User: The target is a bacterial VOC family protein, and the binder is a nanobody. Where do they meet?

Target: MTLKHISAISLFVEDLPASRAFYCAVFGVPVVYEDDNCAVVQFEHLLVNLLKVANAADIVAPGAVAPRDAGSRFQLSIWVADVDAVCAHLRQRGVAFHGPLDRPWGLRTINFVDPAGHSWEVGQQLNGTATAEPVS

Starting nanobody: DVQLVESGGGLVQPGGSLRLSCAASGFIIRVLDMGWFRQAPGKEREFIGSITAVFGETFYAVSEKGRFTISRDNSKNTLYLQMNSLRPEDTAVYYCAALNPLYPGGKSYWGQGTLVTVSS

In silico complex, binder last:
Amino acid sequence: MTLKHISAISLFVEDLPASRAFYCAVFGVPVVYEDDNCAVVQFEHLLVNLLKVANAADIVAPGAVAPRDAGSRFQLSIWVADVDAVCAHLRQRGVAFHGPLDRPWGLRTINFVDPAGHSWEVGQQLNGTATAEPVS
Amino acid sequence: DVQLVESGGGLVQPGGSLRLSCAASGFIIRVLDMGWFRQAPGKEREFIGSITAVFGETFYAVSEKGRFTISRDNSKNTLYLQMNSLRPEDTAVYYCAALNPLYPGGKSYWGQGTLVTVSS
């Protein structure tokens, strides 16, 4: 038994069509299942389940579903060879982002939010320090 | 739209074998749990076995006693049921089902069924 491979992340969304469109346009990921309550998109090594928030309470039990304005408790990160190319990609699609910023820990990063408020980071390893793996 | 289409049914002699296929469209087969069921005339629908999403773990009804094997081919988006040592009591309409494990109360999807007749 191994608990070292995350197979899926469920992201709770208020506006499923908007979230679906954003993920397809921004990340270029295919929808591999959808119904009235969820859309599942396939990243290279894991699934992202965009799930209407009304369906989330039983999934997170015994925990609770936070309100949209509760702030961030996690961030999803993608490491790339060229974050400036990602900036151009996001500008072309009208997606607001912060950065790029060169961080003290050796990454050049941008940050943005999806339509449901989930935090994303895209980062590029700088200047010959140990290169982060682009795929885990 | 999710659709499931079974094939491979037909007439077979006792002791024989058949492989049923379930072609899936509208989703990638490894995203949902999938299973096989059957219904003989006048009987309730009976669970045969299932295969879980993602990792593909299989579970079988105790009554099958190792005669049936479920597999899937992700490249063909197809679920299979290999049936061996067939008996007249295996005569039924066989159904493929997909079950949404992604949230409680998710839809199930059913094929139209394929008839298997074991003659004697």
């Amino acid at each position: 038994m191994t608990l070292k491979h995350i197979s899926a992340i469920s992201l709770f969304v208020e506006d499923l069509p908007a979230s679906r469109a954003f993920y397809c346009a921004v990340f270029g990921v295919p929808v591999v299942y959808e119904d009235d309550n969820c859309a599942v998109v396939q990243f290279e090594h894991l699934l992202v389940n965009l799930l209407k928030v009304a369906n989330a309470a039983d999934i997170v039990a015994p925990g609770a579903v936070a309100p949209r304005d509760a702030g961030s408790r996690f961030q999803l990160s993608i490491w790339v060879a060229d974050v400036d190319a990602v900036c151009a990609h996001l500008r072309q699609r009208g997606v607001a982002f912060h950065g790029p910023l060169d961080r003290p820990w050796g990454l050049r990063t941008i940050n943005f939010v999806d339509p449901a408020g989930h935090s994303w980071e895209v980062g590029q390893q700088l200047n010959g320090t140990a290169t982060a793996e682009p795929v885990s | 739209d999710v659709q499931l289409v079974e094939s491979g049914g037909g007439l077979v002699q006792p002791g024989g074998s058949l492989r049923l296929s379930c072609a899936a469209s509208g989703f990638i087969i490894r995203v949902l749990d999938m299973g096989w069921f059957r219904q003989a005339p006048g009987k309730e629908r009976e669970f045969i076995g299932s295969i879980t999403a993602v990792f593909g773990e299989t579970f079988y009804a105790v009554s099958e006693k190792g005669r049936f094997t479920i597999s899937r081919d992700n490249s063909k988006n197809t679920l299979y049921l290999q049936m061996n040592s067939l008996r007249p009591e295996d005569t039924a309409v066989y159904y493929c089902a997909a079950l949404n494990p992604l949230y409680p109360g998710g839809k199930s999807y059913w094929g139209q069924g394929t008839l298997v007749t074991v003659s004697s």

Reply: The site lies mainly on the target's strands, including V32, Y33, D35, V40 and N49, with nearby loop and helix residues. The nanobody reaches it through CDR1 and CDR3. Numbering is sequential along each chain and follows no antibody scheme. All structures and binding changes here are computational predictions, not experimental observations.

User: What does I28T in CDR1 do?

Reply: It is predicted to be neutral, so the parent sequence, meaning the best design so far, stays. Threonine, like isoleucine, rests against target V32 and forms a backbone-to-backbone hydrogen bond with it, a bond that needs no particular side chain. Elsewhere, binder L102 loses contact with target V40.

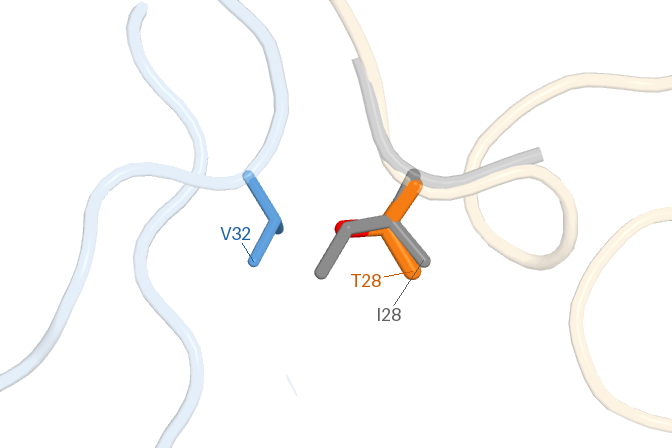
I28T beside target V32, with the old side chain gray, the new one orange and target residues blue. Dashes in these pictures mark polar contacts in a single prediction; the text follows the consensus of the predictions, so the two can differ.

User: What about Y109W in CDR3?

Reply: This mutant ranks worse and is set aside. The tyrosine lies against target Y33 and hydrogen-bonds to it. Tryptophan is bulkier and lacks the hydroxyl, which may spoil that pairing, though its own placement is uncertain.

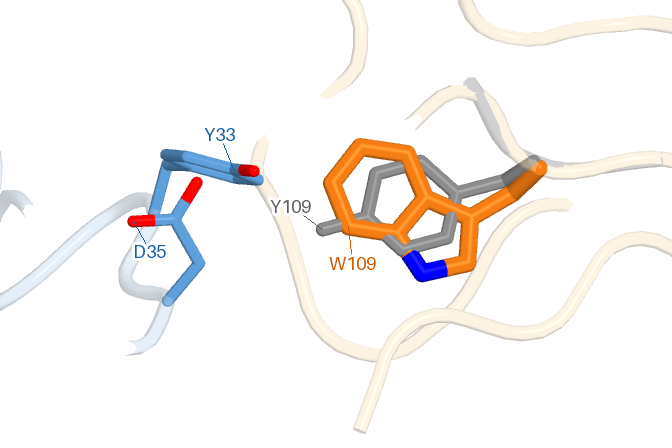
Y109W laid onto the parent's pose, with target Y33 and D35.

User: How does I28Y fare?

Reply: It ranks about the same, and isoleucine stays. Tyrosine preserves both the backbone bond and the packing with target V32. Three quite different side chains perform alike, suggesting that the backbone matters most here.

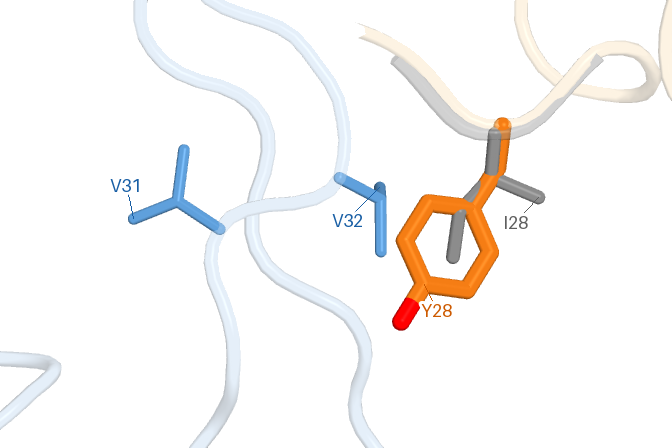
I28Y with the target's V31 and V32.

User: And L32I in CDR1?

Reply: The predicted loss is large, so leucine remains. It sits against target Y33, whereas the mutant cannot be placed reliably. Isoleucine is equally large but branches closer to the backbone, so the fit probably depends on shape.

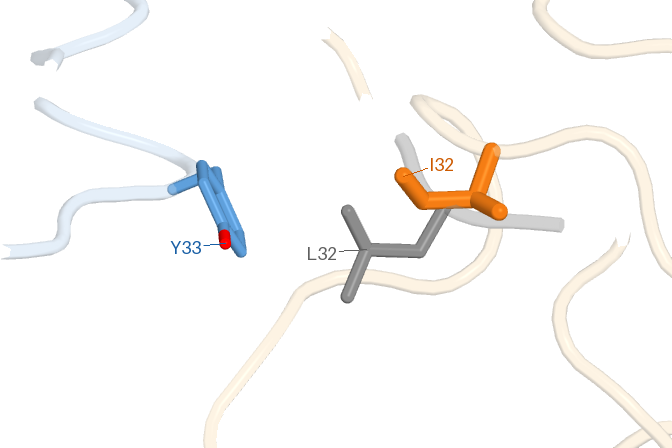
L32I with target Y33.

User: What happens with L102F in CDR3?

Reply: This mutant is expected to be a stronger binder and becomes the parent sequence. Phenylalanine keeps leucine's contacts with target Y33, V40 and N49, including the backbone hydrogen bond to N49, and trades C38 for L47. The broad ring may cover this largely hydrophobic patch better, even though binder F27 and V31 lose contact with target Y33.

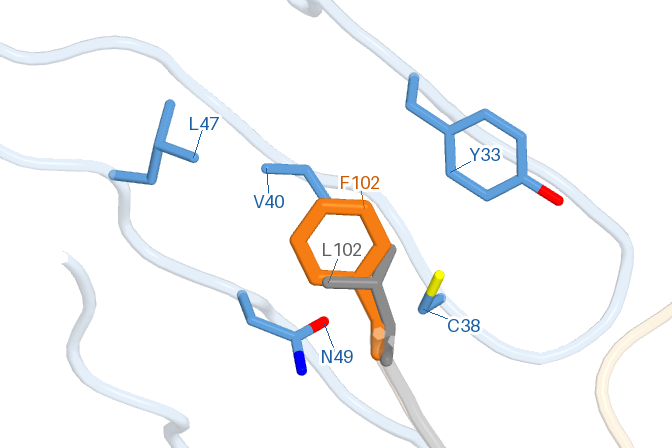
L102F with target Y33, C38, V40, L47 and N49.

User: What is the effect of R30S in CDR1?

Reply: The replacement is predicted to be neutral and is not kept. Arginine hydrogen-bonds to target Q42, while serine makes no lasting contact. That bond apparently adds little, perhaps because water satisfies both partners about as well.

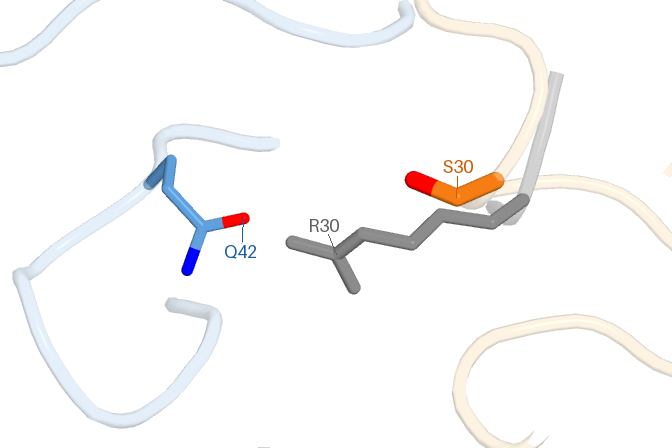
R30S with target Q42.

User: How does Y109R compare?

Reply: It ranks far worse, leaving the parent sequence unchanged. Tyrosine hydrogen-bonds to target Y33 in this parent, and the mutant has no dependable modelled arrangement. Arginine can donate hydrogen bonds, but its flexible, charged chain may substitute poorly for a rigid ring.

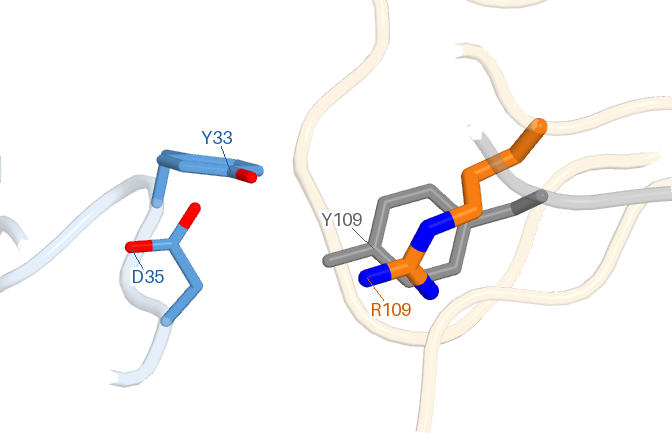
Y109R with target Y33 and D35.

User: And V31W in CDR1?

Reply: It is expected to be a weaker binder and is dropped. Valine touches target V32 and L47. Tryptophan retains both and reaches Q42, while binder R30 loses its bond to that glutamine. Since R30S loses the same bond without penalty, awkward bulk is a likelier explanation.

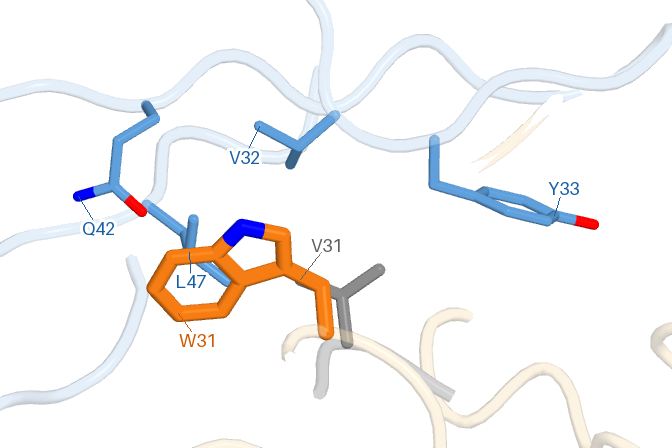
Binder V31W with target V32, Y33, Q42 and L47.

User: What does L32E do?

Reply: It is predicted to be strongly deleterious, so leucine stays. The mutant's binding geometry is unresolved, but putting a carboxylate where leucine meets target Y33 would plausibly be costly. Together with L32I, this suggests a need for both nonpolar character and leucine's shape.

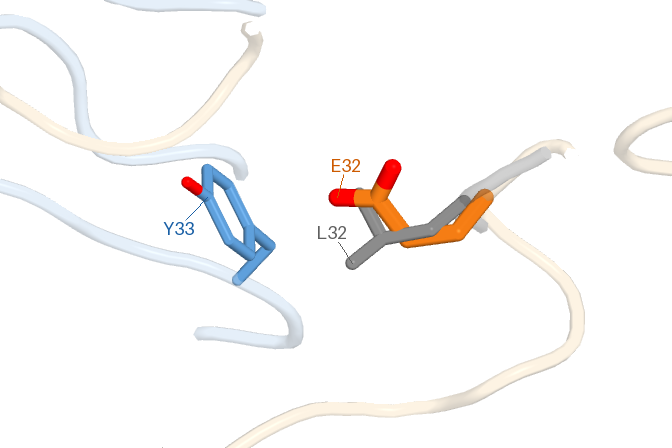
L32E laid onto the parent's pose, with target Y33.

User: What about F55I in CDR2?

Reply: This brings a predicted gain and joins L102F in the parent sequence. Phenylalanine only grazes target S7, and the smaller, branched isoleucine has no persistent contact with the target. The contacts do not explain the improvement.

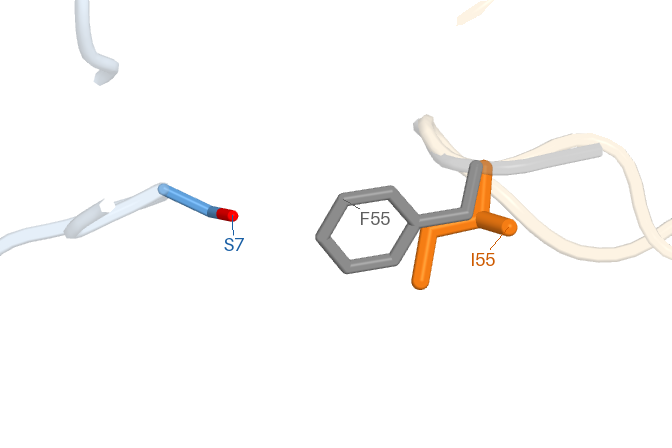
F55I with target S7.

User: How does Y109V fare?

Reply: It is expected to be a much weaker binder and is discarded. Valine gives up tyrosine's hydrogen bond and packing with target Y33, probably because it is too short and has no polar group. Binder P104 gains a contact with target D58, which evidently does not compensate.

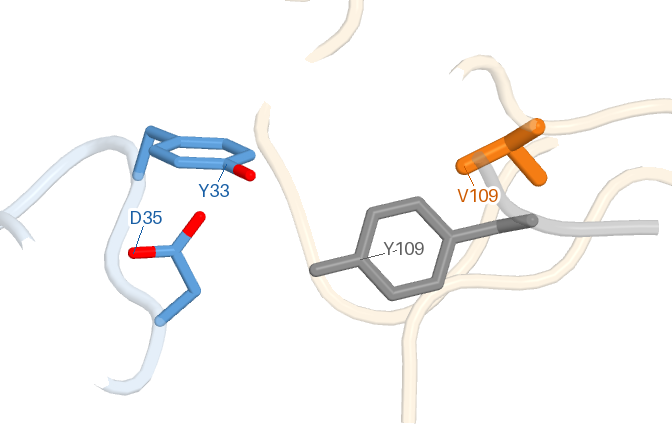
Y109V with target Y33 and D35.

User: And F102R?

Reply: The mutant ranks worse, so phenylalanine is retained. Arginine lies against target C38 and N49 but loses Y33, V40, L47 and the backbone bond to N49. Binder N100 also loses its hydrogen bond to target Y33, although binder V31 regains contact with that ring. A charged chain seems ill suited to this patch.

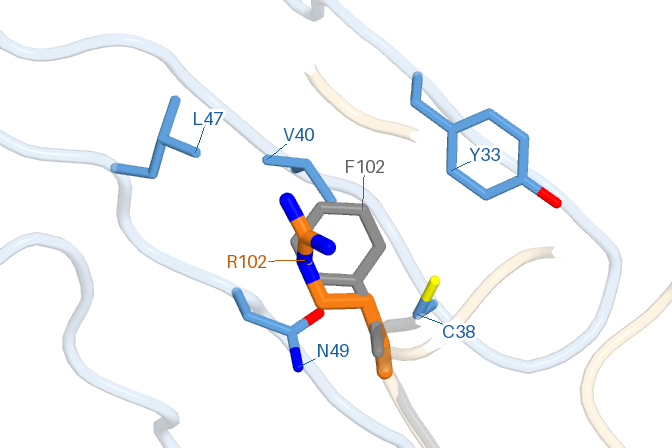
F102R with target Y33, C38, V40, L47 and N49.

User: What happens with L99K in CDR3?

Reply: It is predicted to be beneficial and enters the parent sequence. Neither leucine nor the positively charged lysine touches the target consistently, but the binder's framework residue V2 now meets target Y33. The effect may be indirect, and the contacts leave its cause unsettled.

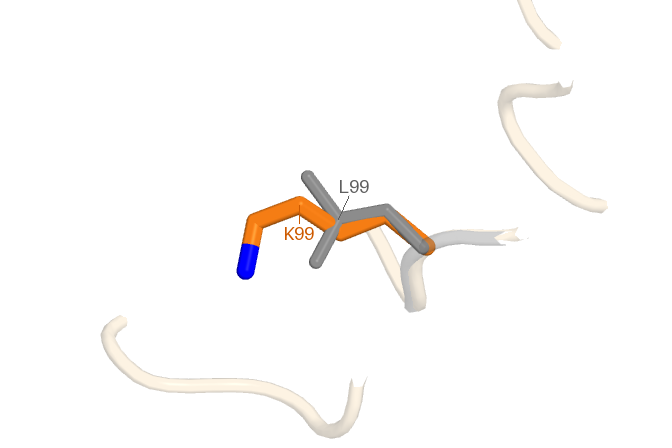
L99K, with no target residue close enough to be drawn.

User: What is the effect of F102T?

Reply: There is a large predicted loss, and the replacement is not carried forward. Phenylalanine spans target Y33, V40, L47 and N49. Where threonine would sit is unclear, but it is probably too small and polar to cover that surface.

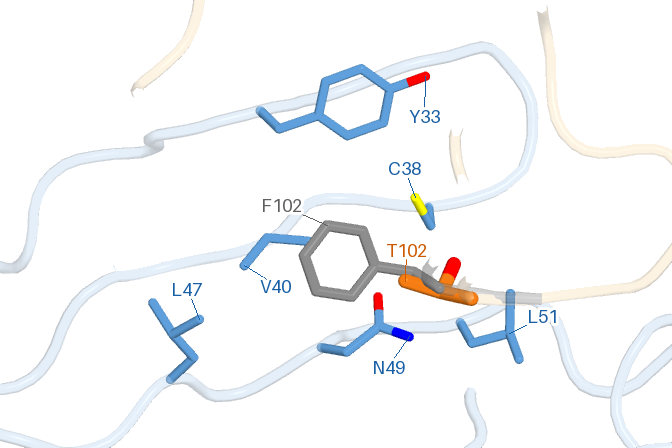
F102T with target Y33, C38, V40, L47, N49 and L51.

User: How does Y109R do in the current parent sequence?

Reply: It ranks worse, by less than before, and tyrosine stays. Arginine finds no stable partner to replace the hydrogen bond and packing with target Y33. Binder F27, which touches Y33 again in this parent, also loses that contact.

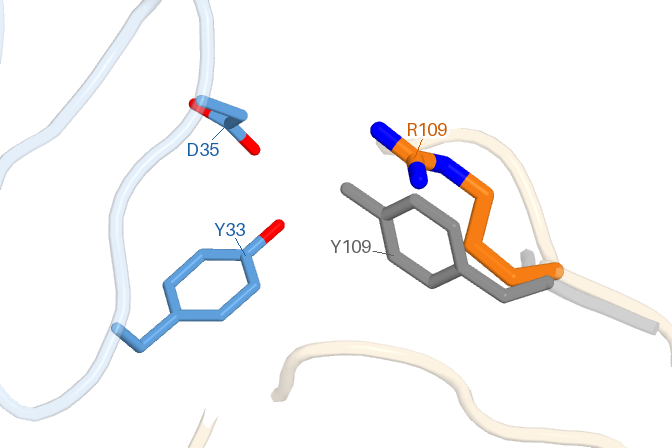
Y109R with target Y33 and D35.

User: Which design is best overall?

Reply: The one combining F55I, L99K and L102F. It ranks far better than the start, and its interface is predicted with confidence.

Best sequence: DVQLVESGGGLVQPGGSLRLSCAASGFIIRVLDMGWFRQAPGKEREFIGSITAVIGETFYAVSEKGRFTISRDNSKNTLYLQMNSLRPEDTAVYYCAAKNPFYPGGKSYWGQGTLVTVSS

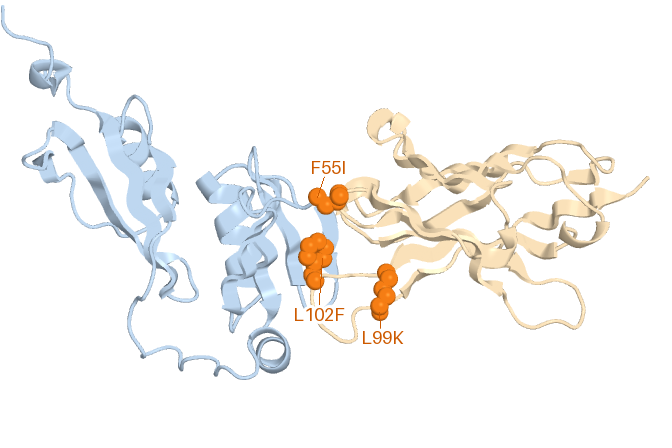
The whole final complex, with the target pale blue, the binder pale orange and side chains that differ from the start as orange spheres.

User: What does this target want from a binder?

Reply: The predictions favor surrounding target Y33, here with binder V2, F27, L32, N100, F102 and Y109. Among the residues compared, they prefer leucine at 32, phenylalanine's hydrophobic ring at 102, and tyrosine at 109, which offers both packing and a hydrogen bond.

Further along the modelled interface, binder N100 hydrogen-bonds to target Y33 and D35, binder Y103 to target D35 and N37, and binder K107 forms a salt bridge with target D36. Binder P104 rests on target I59. No mutant tests these binder positions.

Positions 28 and 30 tolerate the replacements examined, while isoleucine at 55 and lysine at 99 are favored without steady contacts of their own. The predictions argue against tryptophan at 31, isoleucine or glutamate at 32, a charged or small polar residue at 102, and giving up tyrosine at 109.